Student: The target is a Clp R domain-containing protein from Solirubrobacter.

Target sequence: MFNKFTGEARLVVGDAVEIARDLGASNVEAEHLLLAVTRGGGPVAQALASVGLDFDGLSQALVAETTRSLAAVGVTADAVAFSPYVERPKFGTSAKLVLERALRAGIAEDDKRLSSKHIVLGALRAPTGTVPRALECADVDRAALTTKISALSA

Starting minibinder: HKTAEELKKEIIELAKENMKKFEDEVSAEEIQEDIDDFEEFFLEVSEGASEEALEEGLEILQALIGGLSYLELVLLLMIVSAFVNRKKMKN

This is the structural model for those sequences.
Amino acid sequence: MFNKFTGEARLVVGDAVEIARDLGASNVEAEHLLLAVTRGGGPVAQALASVGLDFDGLSQALVAETTRSLAAVGVTADAVAFSPYVERPKFGTSAKLVLERALRAGIAEDDKRLSSKHIVLGALRAPTGTVPRALECADVDRAALTTKISALSA
Amino acid sequence: HKTAEELKKEIIELAKENMKKFEDEVSAEEIQEDIDDFEEFFLEVSEGASEEALEEGLEILQALIGGLSYLELVLLLMIVSAFVNRKKMKN
């Protein structure tokens, strides 16, 4: 199990937990995995940055999505209160699905290990949820970005 | 107190002990592959880490390691590794 992840992917997974804690989230979700990828500094992070999705750009897209979603139901995005301490880290449904899609993308590309490239592909291929809505808020062409990420080599 | 080398060894040994408990659920071969990979990986990401960062990493591991599934243990090892790696990068 542990050896199914590249070293980069292991750090992405671990960093996503800290990002979720810093943001006051109760679970690690797909957006936290993506935010962790943007901090990695490699070719995948650079490709995301090329369309405005560096850490700050992705953070802004996520804030815009949250504001839009809460305004639609008449709630302001004020008080997401939190215990920053999580007794045991939990991966939410969107994060588990990202990792599952990342595994499928690795198999489809005949890759032996899950890397940050596959995590991004798993997130970009979500049909619904916070990530697709945030990318829509940022006017990101998901199909073009997916092609660009898929073309990256090791 | 303990040196960085002793703290790294303690983290690795605690992880190995707990991964070996899953040989019947997984396979002895896969568990050993994961153990060897974790040891190599952790030594790399913890190179140059302070005694304080390693002590905090060990405390995280000790606090959370009980009663886990194998997937949860693997994720915890990634969490501890990422924590130690972030601390060595110095702000």

Tutor: The structures and the effects of all replacements are computed predictions, not measurements.

Student: What do E30L in binder helix 2 and A82S in helix 4 do?

Tutor: Predicted affinity is about unchanged, so the start remains the working design. Neither Glu30 nor Leu30 holds a steady contact. Ala82 rests against the target's Leu11 and Gly14; serine keeps Gly14 and trades Leu11 for hydrogen bonds to target Asp15, perhaps an even exchange.

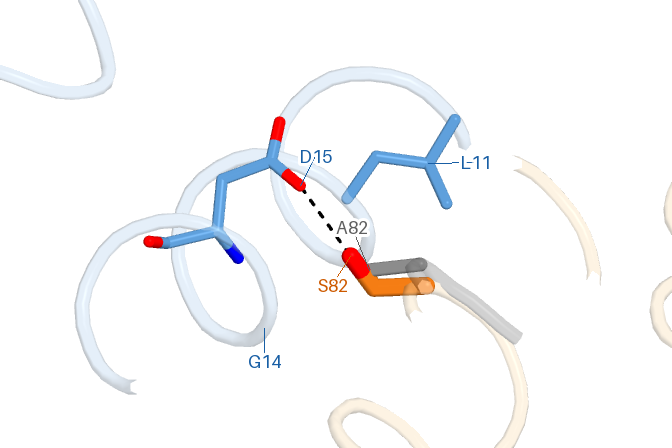
A82S beside target Leu11, Gly14 and Asp15, with the old side chain gray, the new one orange and target residues blue. Each close-up shows one of several predicted models, with close polar atoms joined by dashes; the discussion ignores those that don't recur across predictions.

Student: And D37A in helix 2 with L71F in helix 4?

Tutor: This step is predicted to improve binding, and both replacements enter the working design. Ala37 gives up aspartate's salt bridge to target Arg10 but still lies against Phe2 and Asn3. Leu71 only grazes target Met1, whereas the larger phenylalanine covers Met1 and Leu99. The binder's Leu77 also gains contact with target Phe2. Added nonpolar packing may outweigh the lost charge pair, though neither replacement can be credited alone.

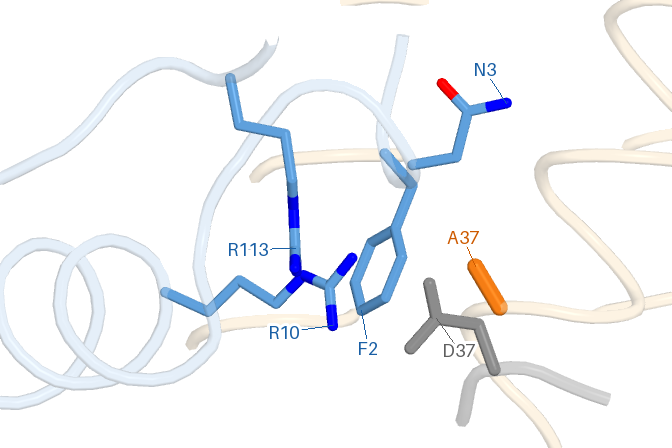
D37A with target Phe2, Asn3 and Arg10.

Student: What about I79F and A82L, both in helix 4?

Tutor: Predicted affinity falls steeply. In the working design, Ile79 meets target Val17 and Phe91, and Ala82 sits against target Gly14. The variant cannot be placed reliably, so its contacts are unknown. Glycine lets a neighboring helix come very close, and larger side chains may not fit there.

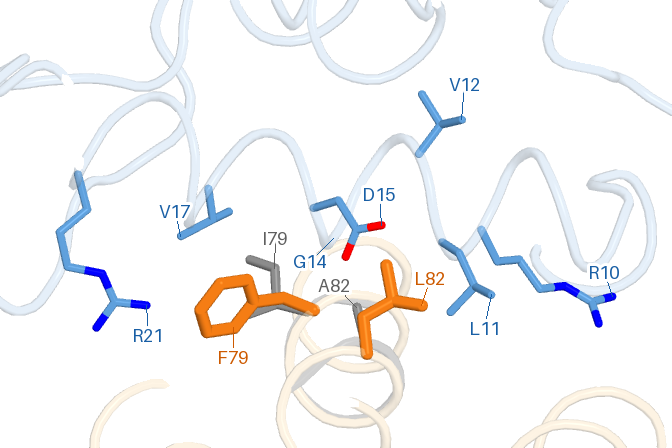
A82L and I79F overlaid on the earlier pose, near target Leu11, Gly14 and Val17.

Student: How do F71L and R86K, in that same helix, fare?

Tutor: They underperform in silico. Returning to leucine keeps target Met1 but loses Leu99. Arg86 forms salt bridges with target Asp15 and Glu18, while lysine pairs only with Glu18 and comes near the like charge of target Arg39. Either change could be responsible.

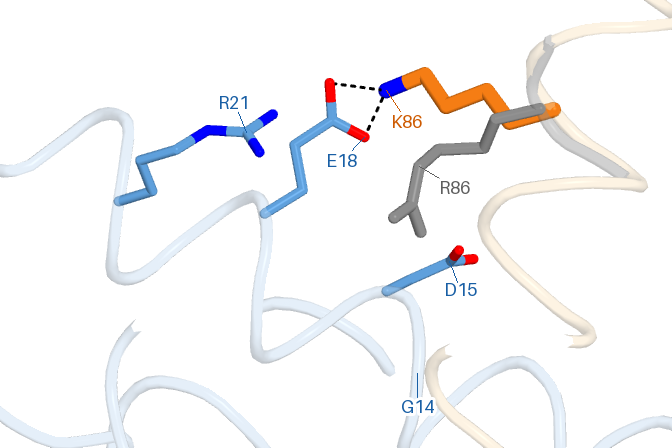
R86K with target Asp15, Glu18 and Arg21.

Student: What happens with E72K and M78I, also in helix 4?

Tutor: They are predicted to impair binding severely, and no dependable arrangement emerges. Glu72 has a salt bridge to target Lys96, which a lysine would be expected to repel. Met78 nestles among target Phe2, Phe5, Arg10 and Val13, where the shorter, branched isoleucine may fit less well than flexible methionine.

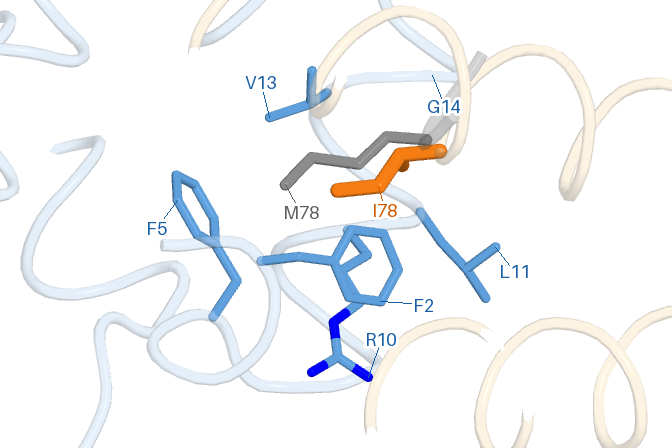
M78I overlaid on the earlier pose, among target Phe2, Phe5, Arg10 and Val13.

Student: And E33R in helix 2 with L77E in helix 4?

Tutor: That pair underperforms badly in silico, leaving the binder's position uncertain. Glu33 hydrogen-bonds to target Asn3, and Leu77 touches target Phe2. Arginine's side chain cannot accept a hydrogen bond as glutamate does, and burying a carboxylate against Phe2 is probably costly.

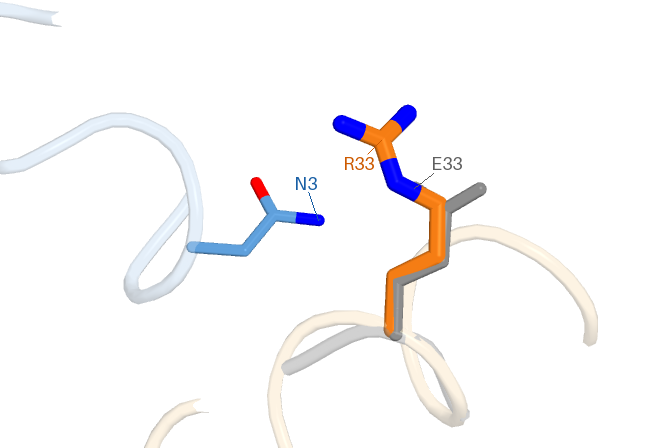
E33R overlaid on the earlier pose, beside target Asn3.

Student: Suppose helix 2 takes E30R and D34E.

Tutor: Predicted affinity falls. In the working design Glu30 hydrogen-bonds to the backbone of target Met1, but arginine finds no lasting partner. Glu34 preserves aspartate's bonds to the backbone of target Met1, Phe2 and Asn3, yet binder Leu77 loses Phe2. The longer side chain may shift the fit around the target's N-terminus.

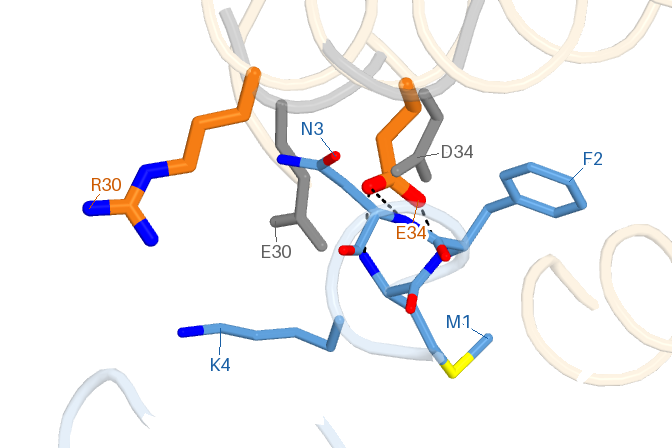
D34E and E30R with target Met1, Phe2 and Asn3.

Student: What of A63W in helix 3 with E72V in helix 4?

Tutor: Modelled affinity drops sharply, with no trustworthy placement. Ala63 only brushes target Arg88, and tryptophan may be too bulky for that space. Valine, being uncharged, cannot keep Glu72's salt bridge to target Lys96.

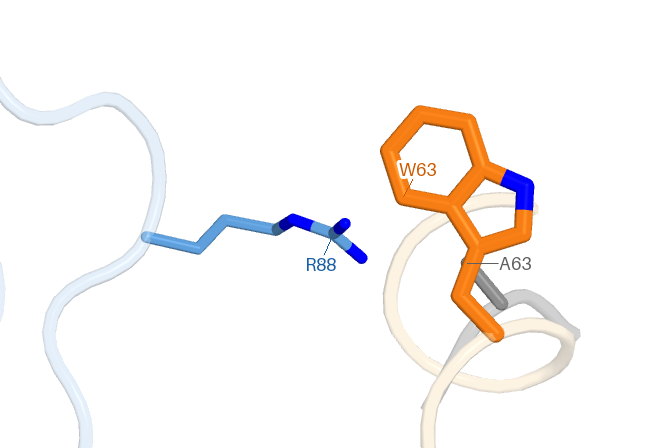
A63W beside target Arg88.

Student: How about L77K with A82S, both in helix 4?

Tutor: This step is predicted to impair binding greatly, and the new contacts cannot be read. Leu77 lies against target Phe2, and Ala82 against target Gly14. Since serine is tolerated in the first step, albeit in a different context, suspicion falls on Lys77, which again offers a charge to a nonpolar neighbor.

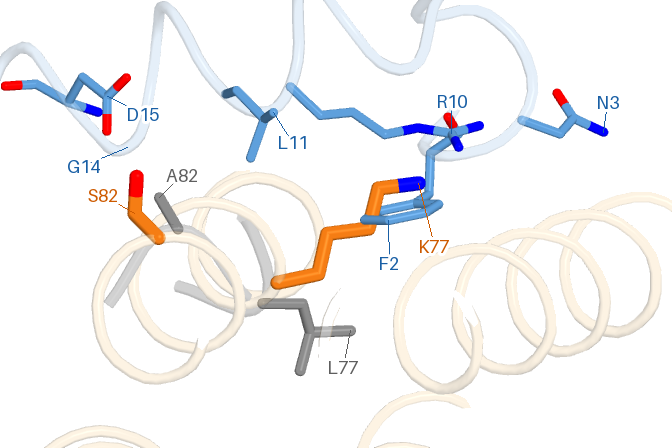
A82S and L77K overlaid on the earlier pose, with target Phe2, Gly14 and Asp15.

Student: And the helix 4 neighbors F71H and E72L?

Tutor: They underperform by a wide margin in silico. Histidine, smaller and more polar than phenylalanine, retains target Met1 but loses Leu99. Leu72 merely skims target Lys96, without glutamate's salt bridge. Both losses plausibly contribute.

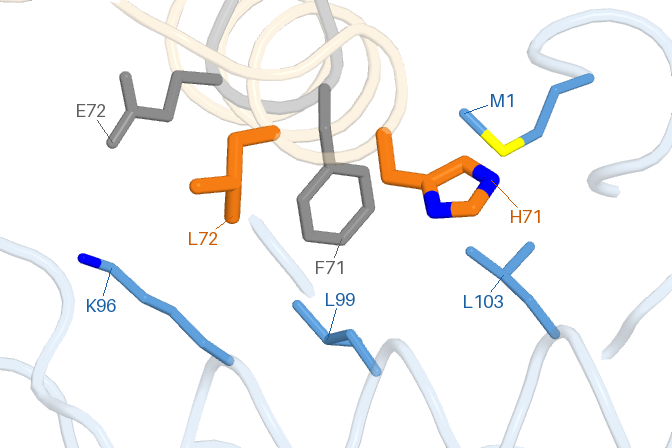
F71H and E72L with target Met1, Lys96 and Leu99.

Student: What follows from F41K in helix 2 and Y70E in helix 4?

Tutor: A large fall in predicted affinity, and no reliable model of the complex. Phe41 spans target Phe2, Gly7, Arg10 and Leu11, while Tyr70 leans on target Met1. Exchanging both rings for charges probably strips away that packing, and Lys41 might also repel Arg10.

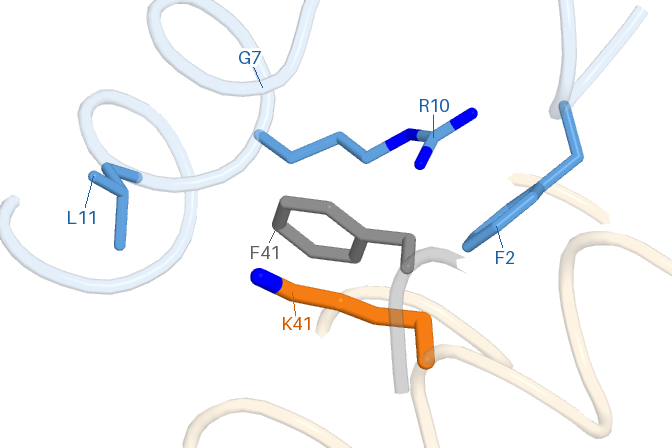
F41K among target Phe2, Gly7, Arg10 and Leu11.

Student: What if D34E comes with K90L, at the end of helix 4?

Tutor: The variant underperforms in silico. Lys90 has only a glancing contact with target Glu18, and leucine has none that persists. Glu34 keeps its backbone bonds, but binder Glu30 loses target Met1 and binder Leu77 loses target Phe2. That Leu77 loss accompanies both D34E variants, suggesting that aspartate's length matters.

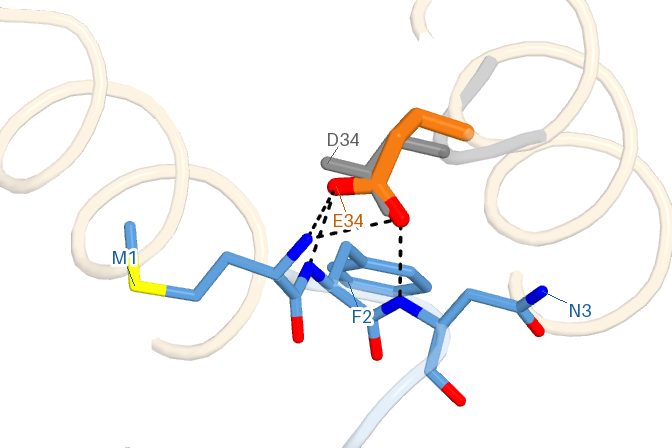
D34E beside target Met1, Phe2 and Asn3.

Student: And I79V with N85Y in helix 4?

Tutor: Predicted affinity rises, and both join D37A and L71F in the working design. The smaller Val79 still reaches target Val17 and Phe91. Tyr85 settles against target Leu11, which asparagine scarcely reaches. Binder Phe71 and Glu72 also gain packing against target Lys96, although binder Arg86 lets go of target Glu18. Covering Leu11 with a ring is a plausible benefit, but this step does not separate the replacements.

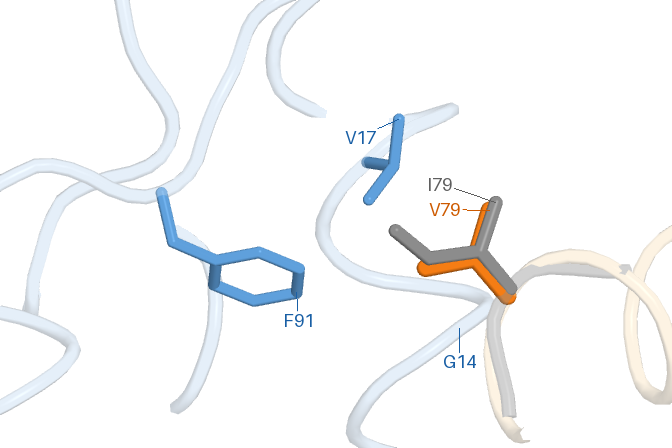
I79V with target Gly14, Val17 and Phe91.

Student: What do E72L and R86V do in that helix?

Tutor: They are predicted to impair binding heavily. Glu72's salt bridge to target Lys96 and Arg86's to target Asp15 both disappear. Leu72 only grazes target Phe91 and Lys96, and Val86 makes no stable contact, so little seems to compensate.

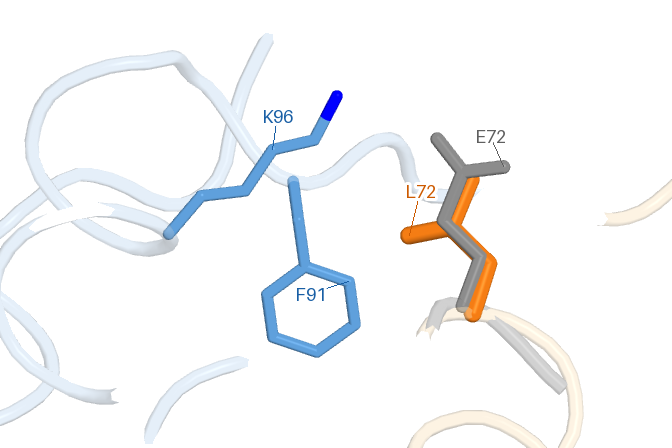
E72L beside target Phe91 and Lys96.

Student: How do D34N and F41L in helix 2 compare?

Tutor: Expected affinity falls a long way, and the binder has no convincing placement. Asparagine lacks the charge and one of the oxygens that suit Asp34 to the backbone of target Met1, Phe2 and Asn3. Leucine may fill less of Phe41's site between target Phe2 and Leu11. Their separate costs are unknown.

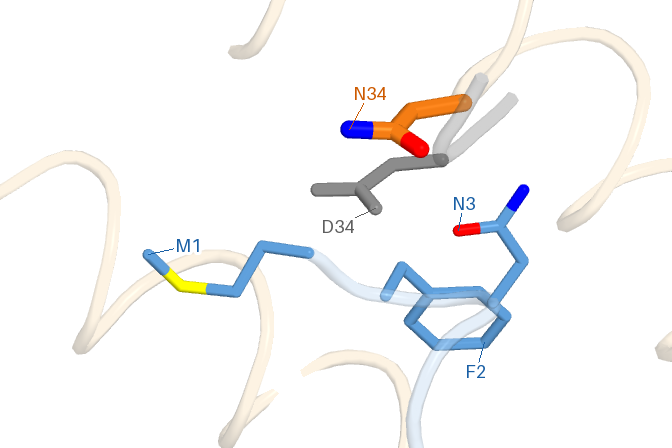
D34N with target Met1, Phe2 and Asn3.

Student: And D34L in helix 2 with F83Y in helix 4?

Tutor: In silico, they underperform markedly. Leu34 touches target Phe2 but cannot make aspartate's hydrogen bonds. Binder Glu30 also loses its bond to target Met1, and binder Glu72 its packing against target Lys96. Phe83 hardly meets target Glu18 and Tyr83 has no steady partner, so position 34 is the likelier cause.

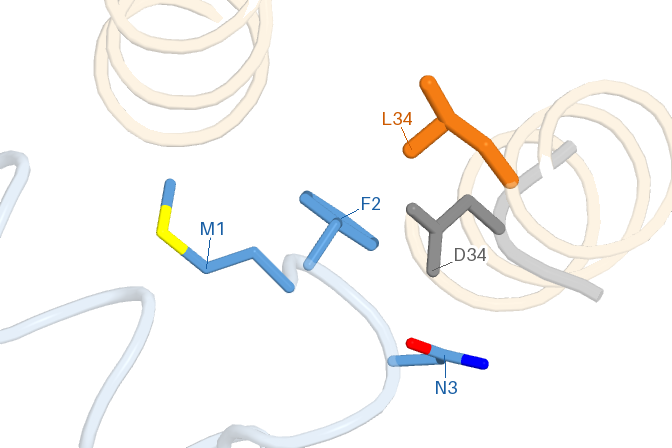
D34L with target Met1, Phe2 and Asn3.

Student: Which design comes out best overall?

Tutor: The working design with D37A, L71F, I79V and N85Y. It far outperforms the start in silico, and its interface is predicted with confidence.

Final sequence: HKTAEELKKEIIELAKENMKKFEDEVSAEEIQEDIDAFEEFFLEVSEGASEEALEEGLEILQALIGGLSYFELVLLLMVVSAFVYRKKMKN

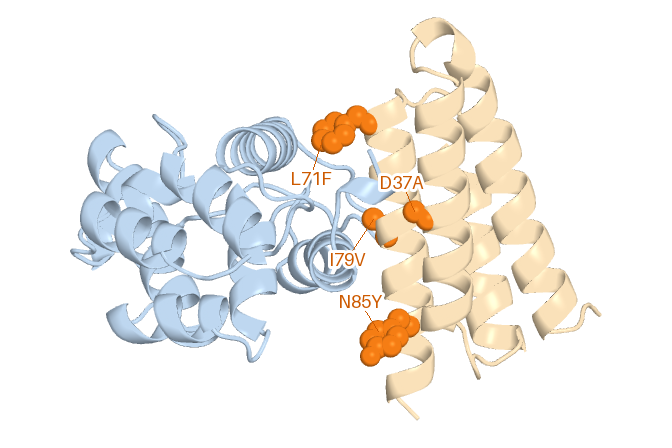
The final complex, with the target pale blue, the binder pale orange and side chains that differ from the start as orange spheres.

Student: So what does this target want from a binder?

Tutor: The predictions favor hydrogen-bond acceptors around the target's first three residues: a short, charged Asp34, supported by Glu30 and Glu33. They favor a nonpolar enclosure for target Phe2, built from binder Ala37, Phe38, Phe41, Val74, Leu77 and Met78.

Along helix 4, they favor Phe71 against target Met1 and Leu99, Tyr85 against target Leu11, a modest aliphatic residue at 79 and a small one at 82, facing target Gly14. Binder Glu72 and Arg86 supply opposite charges to target Lys96 and Asp15.

They argue against charges at binder positions 41 and 77, added bulk at 79 and 82, lengthening or neutralizing Asp34, and removing the acid at 72. Because every step changes two residues, each preference is an inference, firmest where several variants agree, as at 34, 72 and 77.